The target is a bacterial transcription factor of the ArsR/SmtB family.

Target sequence (residues cited without a prefix): MLNDNAEARDDAADPLDAIELQEMLLVLGDPVRFKIVKGLARLGEANCTRLDLPVSKSTATHHFQVLRNAGVISTRNEGTARLSTLREREMERRFPGFLKAVLQQQD

Starting antibody Fv (heavy chain H: and light chain L:, each numbered sequentially): VH: EVQLVESGGGLVQPGGSLRLSCAASGFDFDWYGMSWVRQAPGKGLEWVSLIDKYDITYYADSVKGRFIISRDNSKNTLYLQMNSLRAEDTAVYYCARLEVNYPFSVWGQGTTVTVSS VL: DIQLTQSPSFLSASVGDRVTITCRASQGISSFLAWYQQKPGKAPKLLIYGASNLQSGVPSRFSGSGSGTEFKLTISSLQPEDFATYYCQQTYQVPPITFGQGTRLEIK

A model of the two together, with the target as the first chain:
């Protein structure tokens, strides 16, 4: 009960609560991560193949992990596929208006 | 209670214009994508256009350049401006709410557009 | 664009029968498929999303299965109120959103 595992679970806070806006801008500033986020906004839920990213699968996996660690996406397993979604409501809670302002801009 | 109510349908001549409205209630309108889906008499469902929660718009090839989807979140209302109408645009037009992964969980009852001389 | 083909296009069955409607996609769409019921003069109603998830409020006699390119909607014991046209919809490639051509189910 009062061991390191119990304290670790109590410390499992939402990564979004710890990240500051400046760091979030660096996370989203990478071209591949930005394409991932825009693709997930369009598709709702996707893996690397569905997003058709212009990088190797191993490079894409790294970028998904960076986004996941920052709290931008969540990932679930479905069979052998890993499907990611934007944590849109959590992003809006943490950074009101930010995600919509970024994604409303057409390239 | 979640509701969608379409209006603005009617009879119009080929080449004419018509604006459809869809009034939404019972949910946080600006947190959902919205779509128009049409059905010609005796035919199947055909997707027309959608606008996502980030106001990015998409159109079926058959209407691209002629139809303009828009929304006014302050009025909880979706619009479809239809220009250069053709006989093949004759249909019942439904508005529908998008869910994650794009199924349509909520539909209006439709408004009828007839394009005829 | 992803094309969806339903079979059969028309089906007649008796109350209590088990009915299966098939939807085939022109390419793999994983589990990104939805099923709708439409009664004459009414808007479509969502039955199944994600190939197999039953929408809230839909009777448990409806079920969905399949992945990849072949999907099925099953009604385990047909009821009189199930007379309708049924549509599948892919949600894998957007745009465009595409529907199957429909299956009209009549009760004998």
């Amino acid at each position: 009960m009062l061991n390191d595992n119990a304290e670790a679970r109590d410390d499992a806070a939402d990564p979004l609560d710890a990240i500051e806006l400046q760091e979030m801008l660096l996370v989203l500033g990478d071209p591949v991560r930005f394409k991932i986020v825009k693709g997930l906004a369009r598709l709702g839920e996707a893996n690397c193949t569905r997003l058709d990213l212009p990088v190797s699968k191993s490079t894409a996996t790294h970028h998904f992990q960076v986004l996941r660690n920052a709290g931008v996406i969540s990932t679930r397993n479905e069979g052998t596929a890993r499907l990611s979604t934007l944590r849109e409501r959590e992003m809006e809670r943490r950074f009101p208006g930010f995600l919509k302002a970024v994604l409303q801009q057409q390239d | 209670e979640v509701q969608l109510v379409e209006s603005g349908g009617g009879l119009v001549q080929p080449g004419g214009s018509l604006r459809l409205s869809c009034a939404a209630s019972g949910f946080d309108f600006d947190w959902y994508g919205m779509s128009w889906v049409r059905q010609a008499p005796g035919k199947g469902l055909e997707w027309v256009s959608l606008i996502d929660k980030y106001d990015i718009t998409y159109y079926a090839d058959s209407v691209k350049g002629r139809f303009i989807i828009s929304r006014d979140n302050s009025k909880n209302t979706l619009y479809l401006q239809m220009n250069s109408l053709r006989a093949e645009d004759t249909a019942v037009y439904y508005c529908a709410r998008l869910e994650v992964n794009y199924p349509f969980s909520v539909w209006g009852q439709g408004t009828t557009v007839t394009v005829s001389s | 664009d992803i094309q969806l083909t339903q079979s059969p296009s028309f089906l007649s069955a008796s109350v209590g029968d088990r009915v299966t409607i098939t939807c085939r996609a022109s390419q793999g769409i994983s589990s990104f498929l939805a099923w709708y019921q439409q009664k004459p003069g009414k808007a479509p109603k969502l039955l199944i999303y994600g190939a197999s998830n039953l929408q809230s409020g839909v009777p448990s006699r409806f079920s969905g299965s399949g992945s990849g390119t072949e999907f099925k909607l099953t009604i385990s014991s047909l009821q009189p109120e199930d007379f309708a046209t049924y549509y599948c919809q892919q949600t894998y490639q957007v745009p465009p959103i595409t529907f199957g051509q429909g299956t009209r189910l009549e009760i004998k």

All structures and binding outcomes here are computed, and none has been tested by experiment.

## Variant 1

What do H:V100K, H:Y102R and L:V94I do to the starting design?

Prediction: Together they are expected to enhance affinity, and this variant becomes the current lead. In CDR-H3, H:Val100 has no steady contact, whereas H:Lys100 reaches Gly44 and Thr85. H:Arg102 extends the tyrosine's hydrogen bonding from the backbone of Arg42 to that of Ala41 and Leu43, plausibly because arginine suits the exposed carbonyls at a helix end. L:Ile94 keeps the valine's backbone hydrogen bond to Arg42. No single change can take the credit.

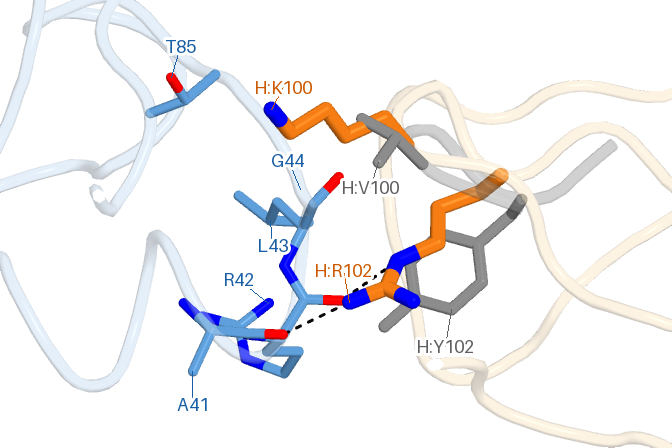
H:Y102R and H:V100K beside Ala41, Arg42, Leu43, Gly44 and Thr85, with old side chains gray, new ones orange and target residues blue. The close-ups each come from a single predicted structure, whose polar contacts are dashed; the discussion ignores those that don't recur across predictions.

## Variant 2

How does the current lead respond to L:F32K and L:Y92V?

Prediction: Binding is predicted to weaken greatly, and the antibody cannot be placed reliably. In the current lead, L:Phe32 of CDR-L1 and L:Tyr92 of CDR-L3 both rest against Arg50. Aromatic rings suit arginine's flat, charged end, so removing both while adding a positive charge nearby is a likely cause.

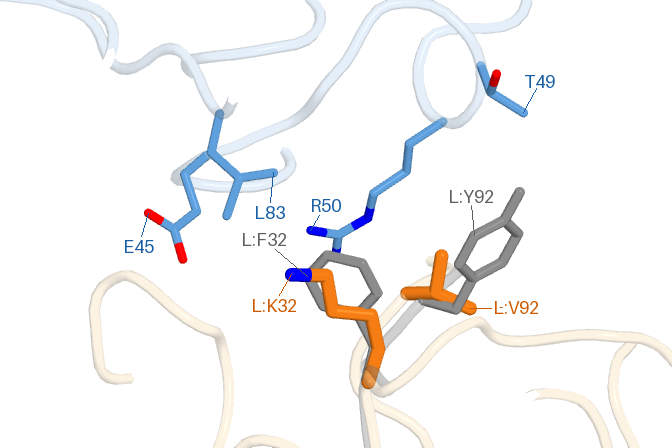
L:F32K and L:Y92V near Glu45, Thr49, Arg50 and Leu83, overlaid on the earlier design's pose.

## Variant 3

What follows from combining H:Y54Q, H:R102Y and L:P95W?

Prediction: This variant scores far below the current lead, with no dependable binding geometry. H:Tyr54 of CDR-H2 normally nestles among Ala41, Glu88, Leu99, Lys100 and Leu103 and hydrogen-bonds to Glu88. Glutamine probably fills that partly hydrophobic site poorly. However, the variant also gives up H:Arg102 and puts a bulky ring where L:Pro95 only grazes Arg42, so the cause is uncertain.

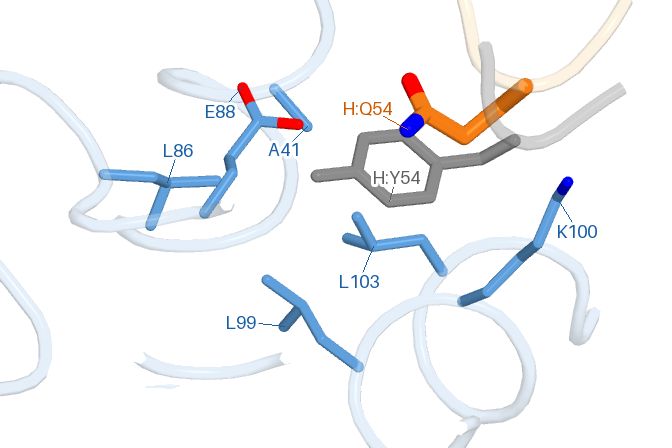
H:Y54Q among Ala41, Leu86, Glu88, Leu99, Lys100 and Leu103.

## Variant 4

Do H:G33A and L:I94V make a difference?

Prediction: Affinity is expected to stay about level, so neither is kept. H:33 in CDR-H1 has no steady target contact as glycine or alanine, and L:Val94 preserves the backbone bond to Arg42. Elsewhere, L:Asn53 gains a hydrogen bond to Glu78 while H:Asp55 loses one to Gln104.

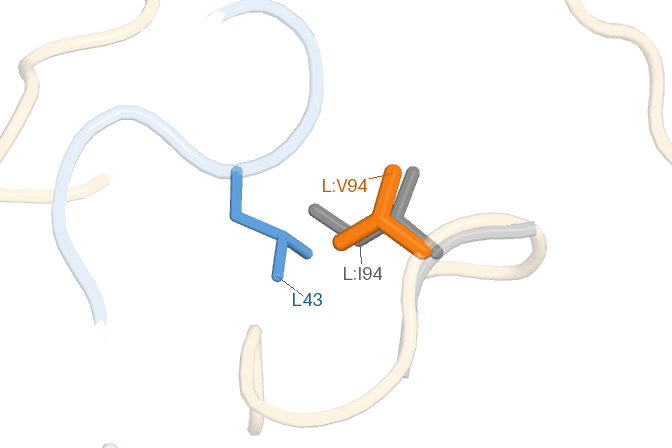
L:I94V beside Leu43.

## Variant 5

What is the effect of H:I56V, H:N101P and L:F32W?

Prediction: The set is computed to be favorable and becomes the current lead. Where L:Phe32 lies against Arg50, the larger L:Trp32 also covers Glu45, Ala46 and Leu83. H:Pro101 retains the asparagine's contact with Glu45, which H:Lys100 now meets too, while H:Val56 eases away from Gln104. The broader ring is a plausible source of the gain, though it is not tested alone.

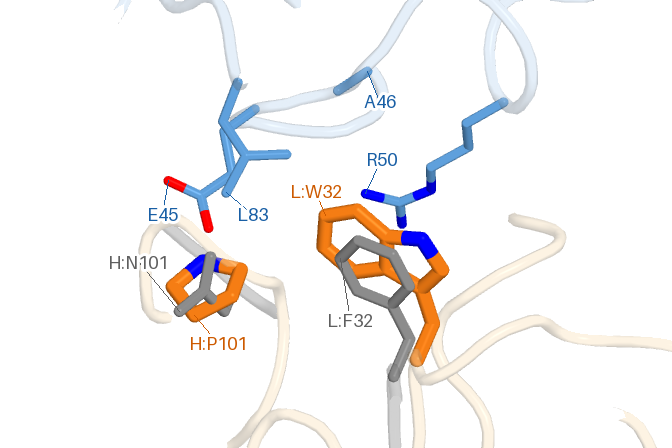
L:F32W and H:N101P with Glu45, Ala46, Arg50 and Leu83.

## Variant 6

How does CDR-H2 fare with H:Y54I, H:D55Y and H:Y58W?

Prediction: The variant is expected to be a much weaker binder, and its position on the target is unresolved. It removes the H:Tyr54 ring from the site by Leu99 and Leu103, sacrifices the salt bridge from H:Asp55 to Lys100, and enlarges the ring next to Arg42. Isoleucine is hydrophobic but may lack the tyrosine's reach, although any of these changes could contribute.

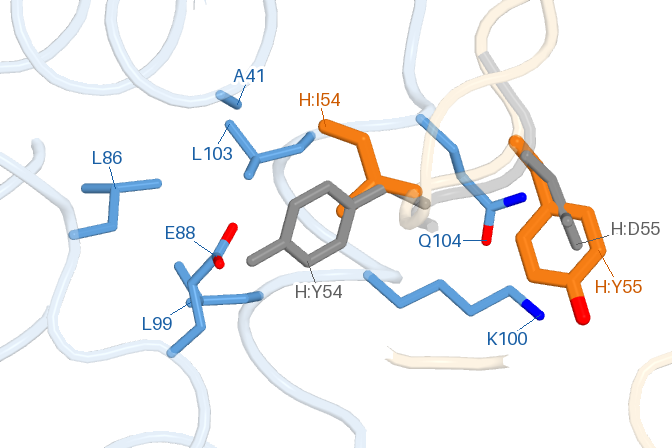
H:Y54I and H:D55Y near Ala41, Glu88, Leu99, Lys100, Leu103 and Gln104, overlaid on the earlier design's pose.

## Variant 7

What happens with the polar changes H:V56Q and L:W32D?

Prediction: They are expected to reduce affinity sharply. H:Gln56 hydrogen-bonds to the backbone of Gln104, and L:Asp32 forms a salt bridge with Arg50. But the tryptophan's coverage of Glu45, Ala46 and Leu83 disappears, as do the contacts of H:Tyr58 with Arg42 and H:Lys100 with Glu45. The new polar bonds seem a poor exchange for that packing.

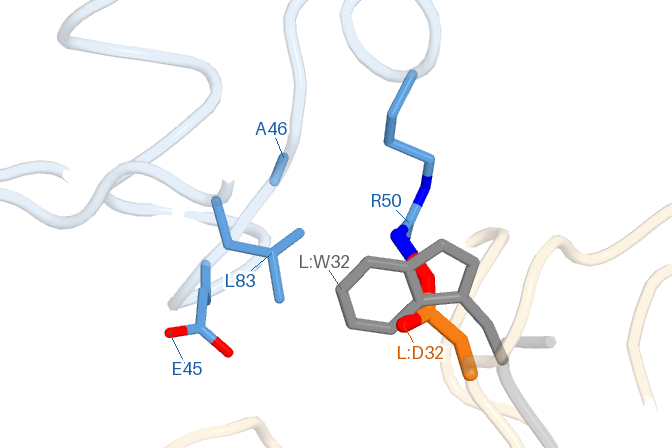
L:W32D beside Glu45, Ala46, Arg50 and Leu83.

## Variant 8

What does L:I94N do by itself?

Prediction: It is predicted to weaken binding. L:Asn94 only brushes Arg42 and Leu43, and the backbone bond to Arg42 is gone. H:Tyr58 also leaves Arg42, and H:Lys100 leaves Glu45. Since valine and isoleucine both keep the bond, a branched hydrophobic side chain may help position this part of CDR-L3.

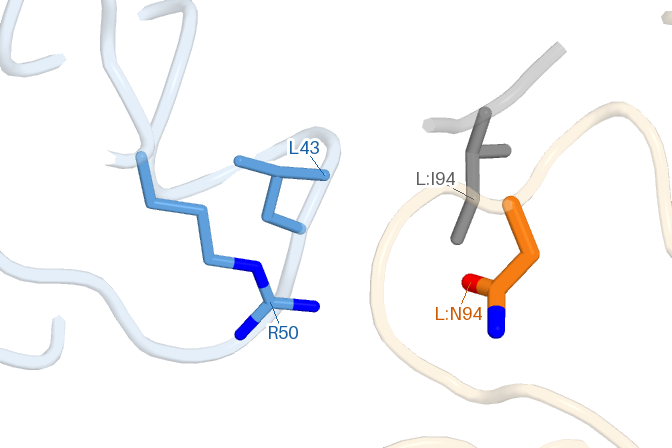
L:I94N near Leu43 and Arg50.

## Variant 9

Where do H:L98N and L:S30G leave the design?

Prediction: The pair is computed to be roughly neutral and is not carried forward. Neither position, in CDR-H3 and CDR-L1 respectively, engages the target steadily before or after. H:Lys100 and H:Pro101 slip away from Glu45, and H:Arg102 from Leu43, suggesting that some light packing can be lost at little cost.

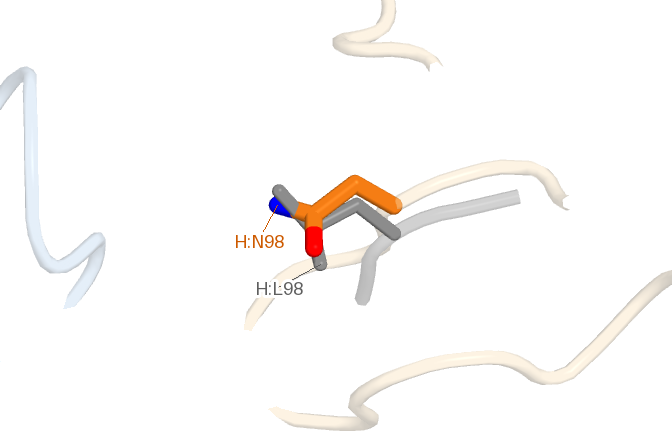
H:L98N, with no target residue close enough to draw.

## Variant 10

How do the conservative changes H:W31F and H:D52N compare with the current lead?

Prediction: They score far below it. H:Trp31 in CDR-H1 spans Glu88 and Arg89, but the smaller phenylalanine reaches only Arg89. H:Lys100 also loses Glu45. H:52 skims Ala41 either way, so the contacts do not reveal what removing its charge costs, and the ring may be only part of the explanation.

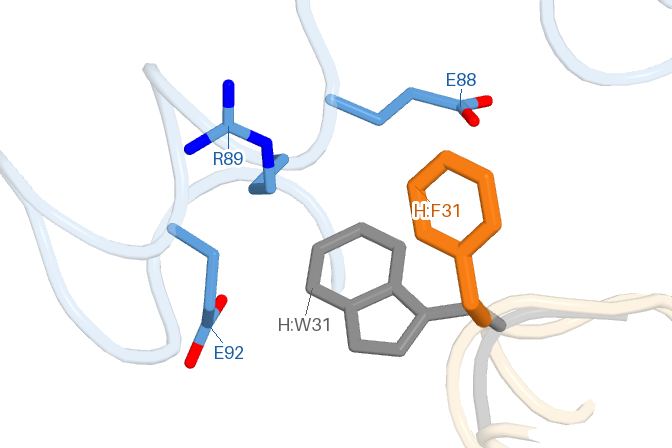
H:W31F against Glu88, Arg89 and Glu92.

## Variant 11

What does H:Y58W do alone?

Prediction: Affinity is expected to be essentially unchanged, and H:Tyr58 stays. Either ring lies against Arg42, although H:Pro101 loses touch with Glu45 in the variant. This tolerance suggests that variant 6 owes its large drop mainly to the changes at H:54 and H:55.

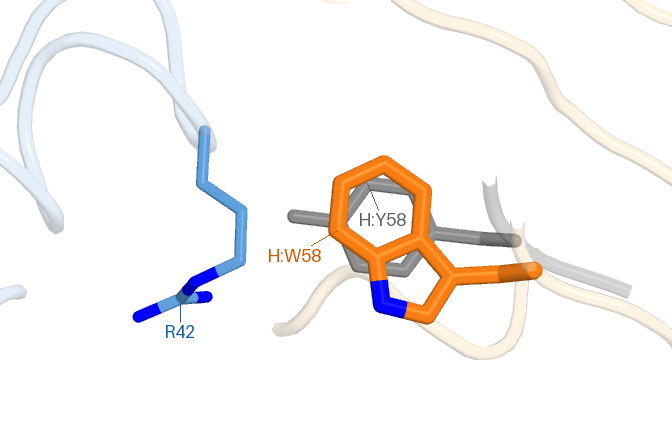
H:Y58W next to Arg42.

## Variant 12

What comes of H:D55K, H:R102E and L:Y92S?

Prediction: The combination is computed to be highly unfavorable. H:Lys55 cannot form the aspartate's salt bridge with Lys100. H:Glu102 loses the arginine's bonds to the backbone of Ala41 and Arg42, as expected of a carboxylate that cannot donate hydrogen bonds to carbonyls. L:Ser92 keeps neither the tyrosine's packing nor its backbone bond with Arg50. Each loss could contribute.

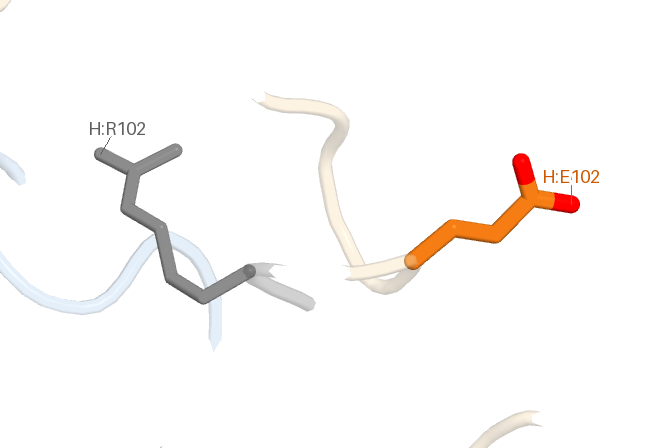
H:R102E, with the old binder overlaid on the new pose and no target residue close enough to draw.

## Variant 13

What is the result of H:K53L with L:Y92F?

Prediction: The pair is predicted to strengthen binding and becomes the current lead. H:Leu53 still sits against Glu88 but gives up the lysine's salt bridge, and H:Tyr54 lets go of Glu88 while gaining a backbone bond to Gln104. H:Lys100 now pairs with Glu88 and bonds backbone to backbone with Glu45, so the gain may come from this rearrangement. L:Phe92 stays against Arg50, though without the backbone bond in this model, suggesting that the hydroxyl is dispensable.

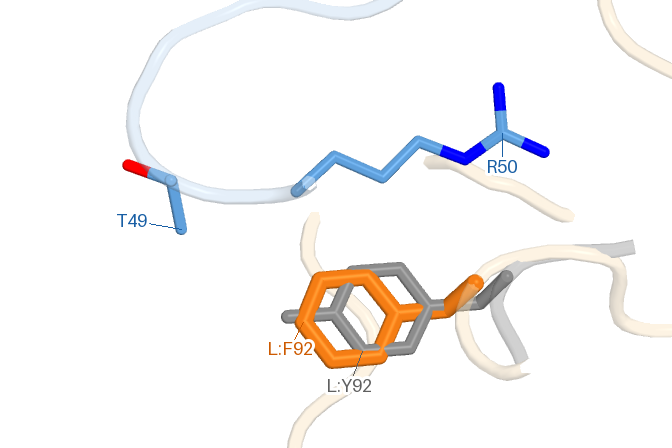
L:Y92F beside Thr49 and Arg50.

## Variant 14

How does H:G33A fare alone in the current lead?

Prediction: It is expected to enhance affinity and is carried forward. Neither residue touches the target steadily, so contacts do not explain the gain. Alanine might stiffen CDR-H1 next to H:Trp31. Variant 4 shows no net benefit from it, so any such effect may depend on the surrounding sequence or be masked there by L:I94V.

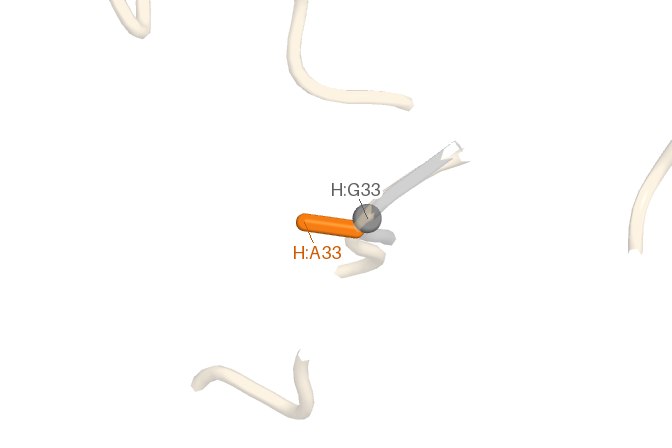
H:G33A, with no target residue close enough to draw.

## Variant 15

What do H:W31F, H:Y58Q and L:T91D do together?

Prediction: The variant is expected to be a weaker binder. H:Phe31 keeps Arg89 and Glu92 but again misses Glu88. H:Gln58 still meets Arg42, and L:Asp91 retains the threonine's backbone bond to Arg50. H:Lys100 trades its bond with Glu45 for one with the backbone of Leu86, and L:Phe92 loses Thr49. The echo of variant 10 points to H:31 without isolating it.

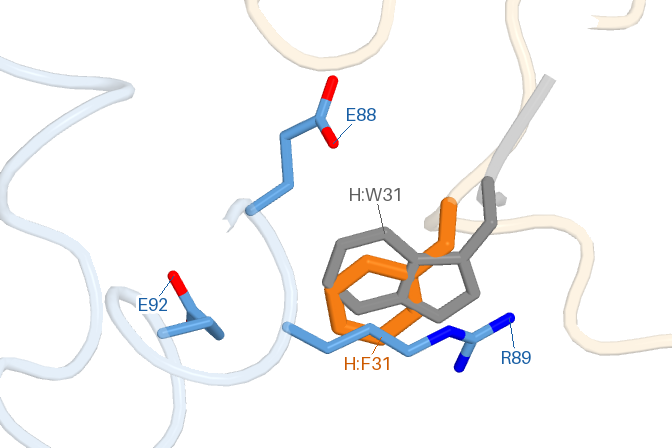
H:W31F with Glu88, Arg89 and Glu92.

## Variant 16

What is the effect of L:F92V alone?

Prediction: It scores below the current lead, which is retained. There, L:Phe92 lies against Thr49 and Arg50 and makes the backbone bond to Arg50. Valine only grazes Leu43 and Arg50. Together with the valine and serine in variants 2 and 12, this suggests that the position needs the reach of an aromatic ring.

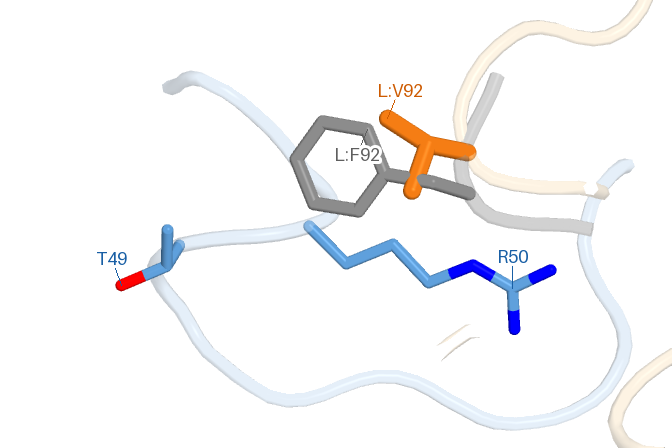
L:F92V beside Thr49 and Arg50.

## What the predictions favor

The best design is variant 14: VH: EVQLVESGGGLVQPGGSLRLSCAASGFDFDWYAMSWVRQAPGKGLEWVSLIDLYDVTYYADSVKGRFIISRDNSKNTLYLQMNSLRAEDTAVYYCARLEKPRPFSVWGQGTTVTVSS VL: DIQLTQSPSFLSASVGDRVTITCRASQGISSWLAWYQQKPGKAPKLLIYGASNLQSGVPSRFSGSGSGTEFKLTISSLQPEDFATYYCQQTFQIPPITFGQGTRLEIK

It carries H:G33A, H:K53L, H:I56V, H:V100K, H:N101P, H:Y102R, L:F32W, L:Y92F and L:V94I. It is expected to be a much stronger binder than the starting design, and its interface is modelled with confidence.

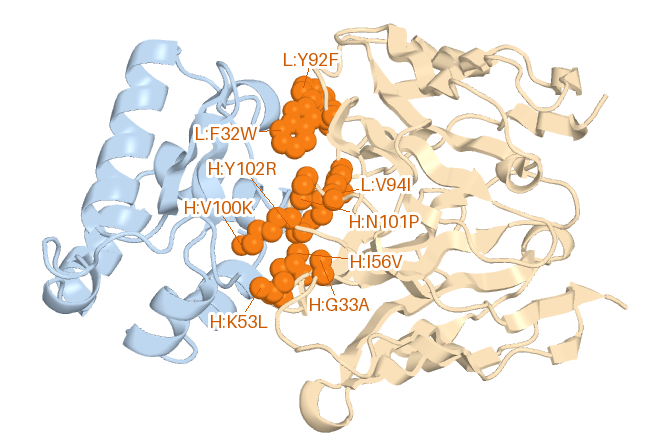
The whole final complex, with the target pale blue, the binder pale orange and side chains that differ from the start as orange spheres.

The predictions favor aromatic side chains at both ends of the site. Around Arg50, these are tryptophan at L:32 and phenylalanine or tyrosine at L:92. At the other end, H:Trp31 spans Glu88, Arg89 and Glu92, and H:Tyr54 settles among Ala41, Leu99, Lys100 and Leu103.

Charges fit where they have a partner: H:Arg102 at the backbone of Ala41 and Arg42, H:Lys100 at Glu88 with leucine at H:53, and H:Asp55 at Lys100. Near Arg42, L:94 suits a branched hydrophobic residue and H:58 accepts tyrosine or tryptophan. Alanine at H:33 helps in this background without steady target contact.

The predictions disfavor asparagine at L:94 and valine at L:92, each tested alone. Evidence from combined changes also argues against shrinking the rings at H:31, H:54 or L:32, even in exchange for a salt bridge, and against reversing the charges at H:55 and H:102.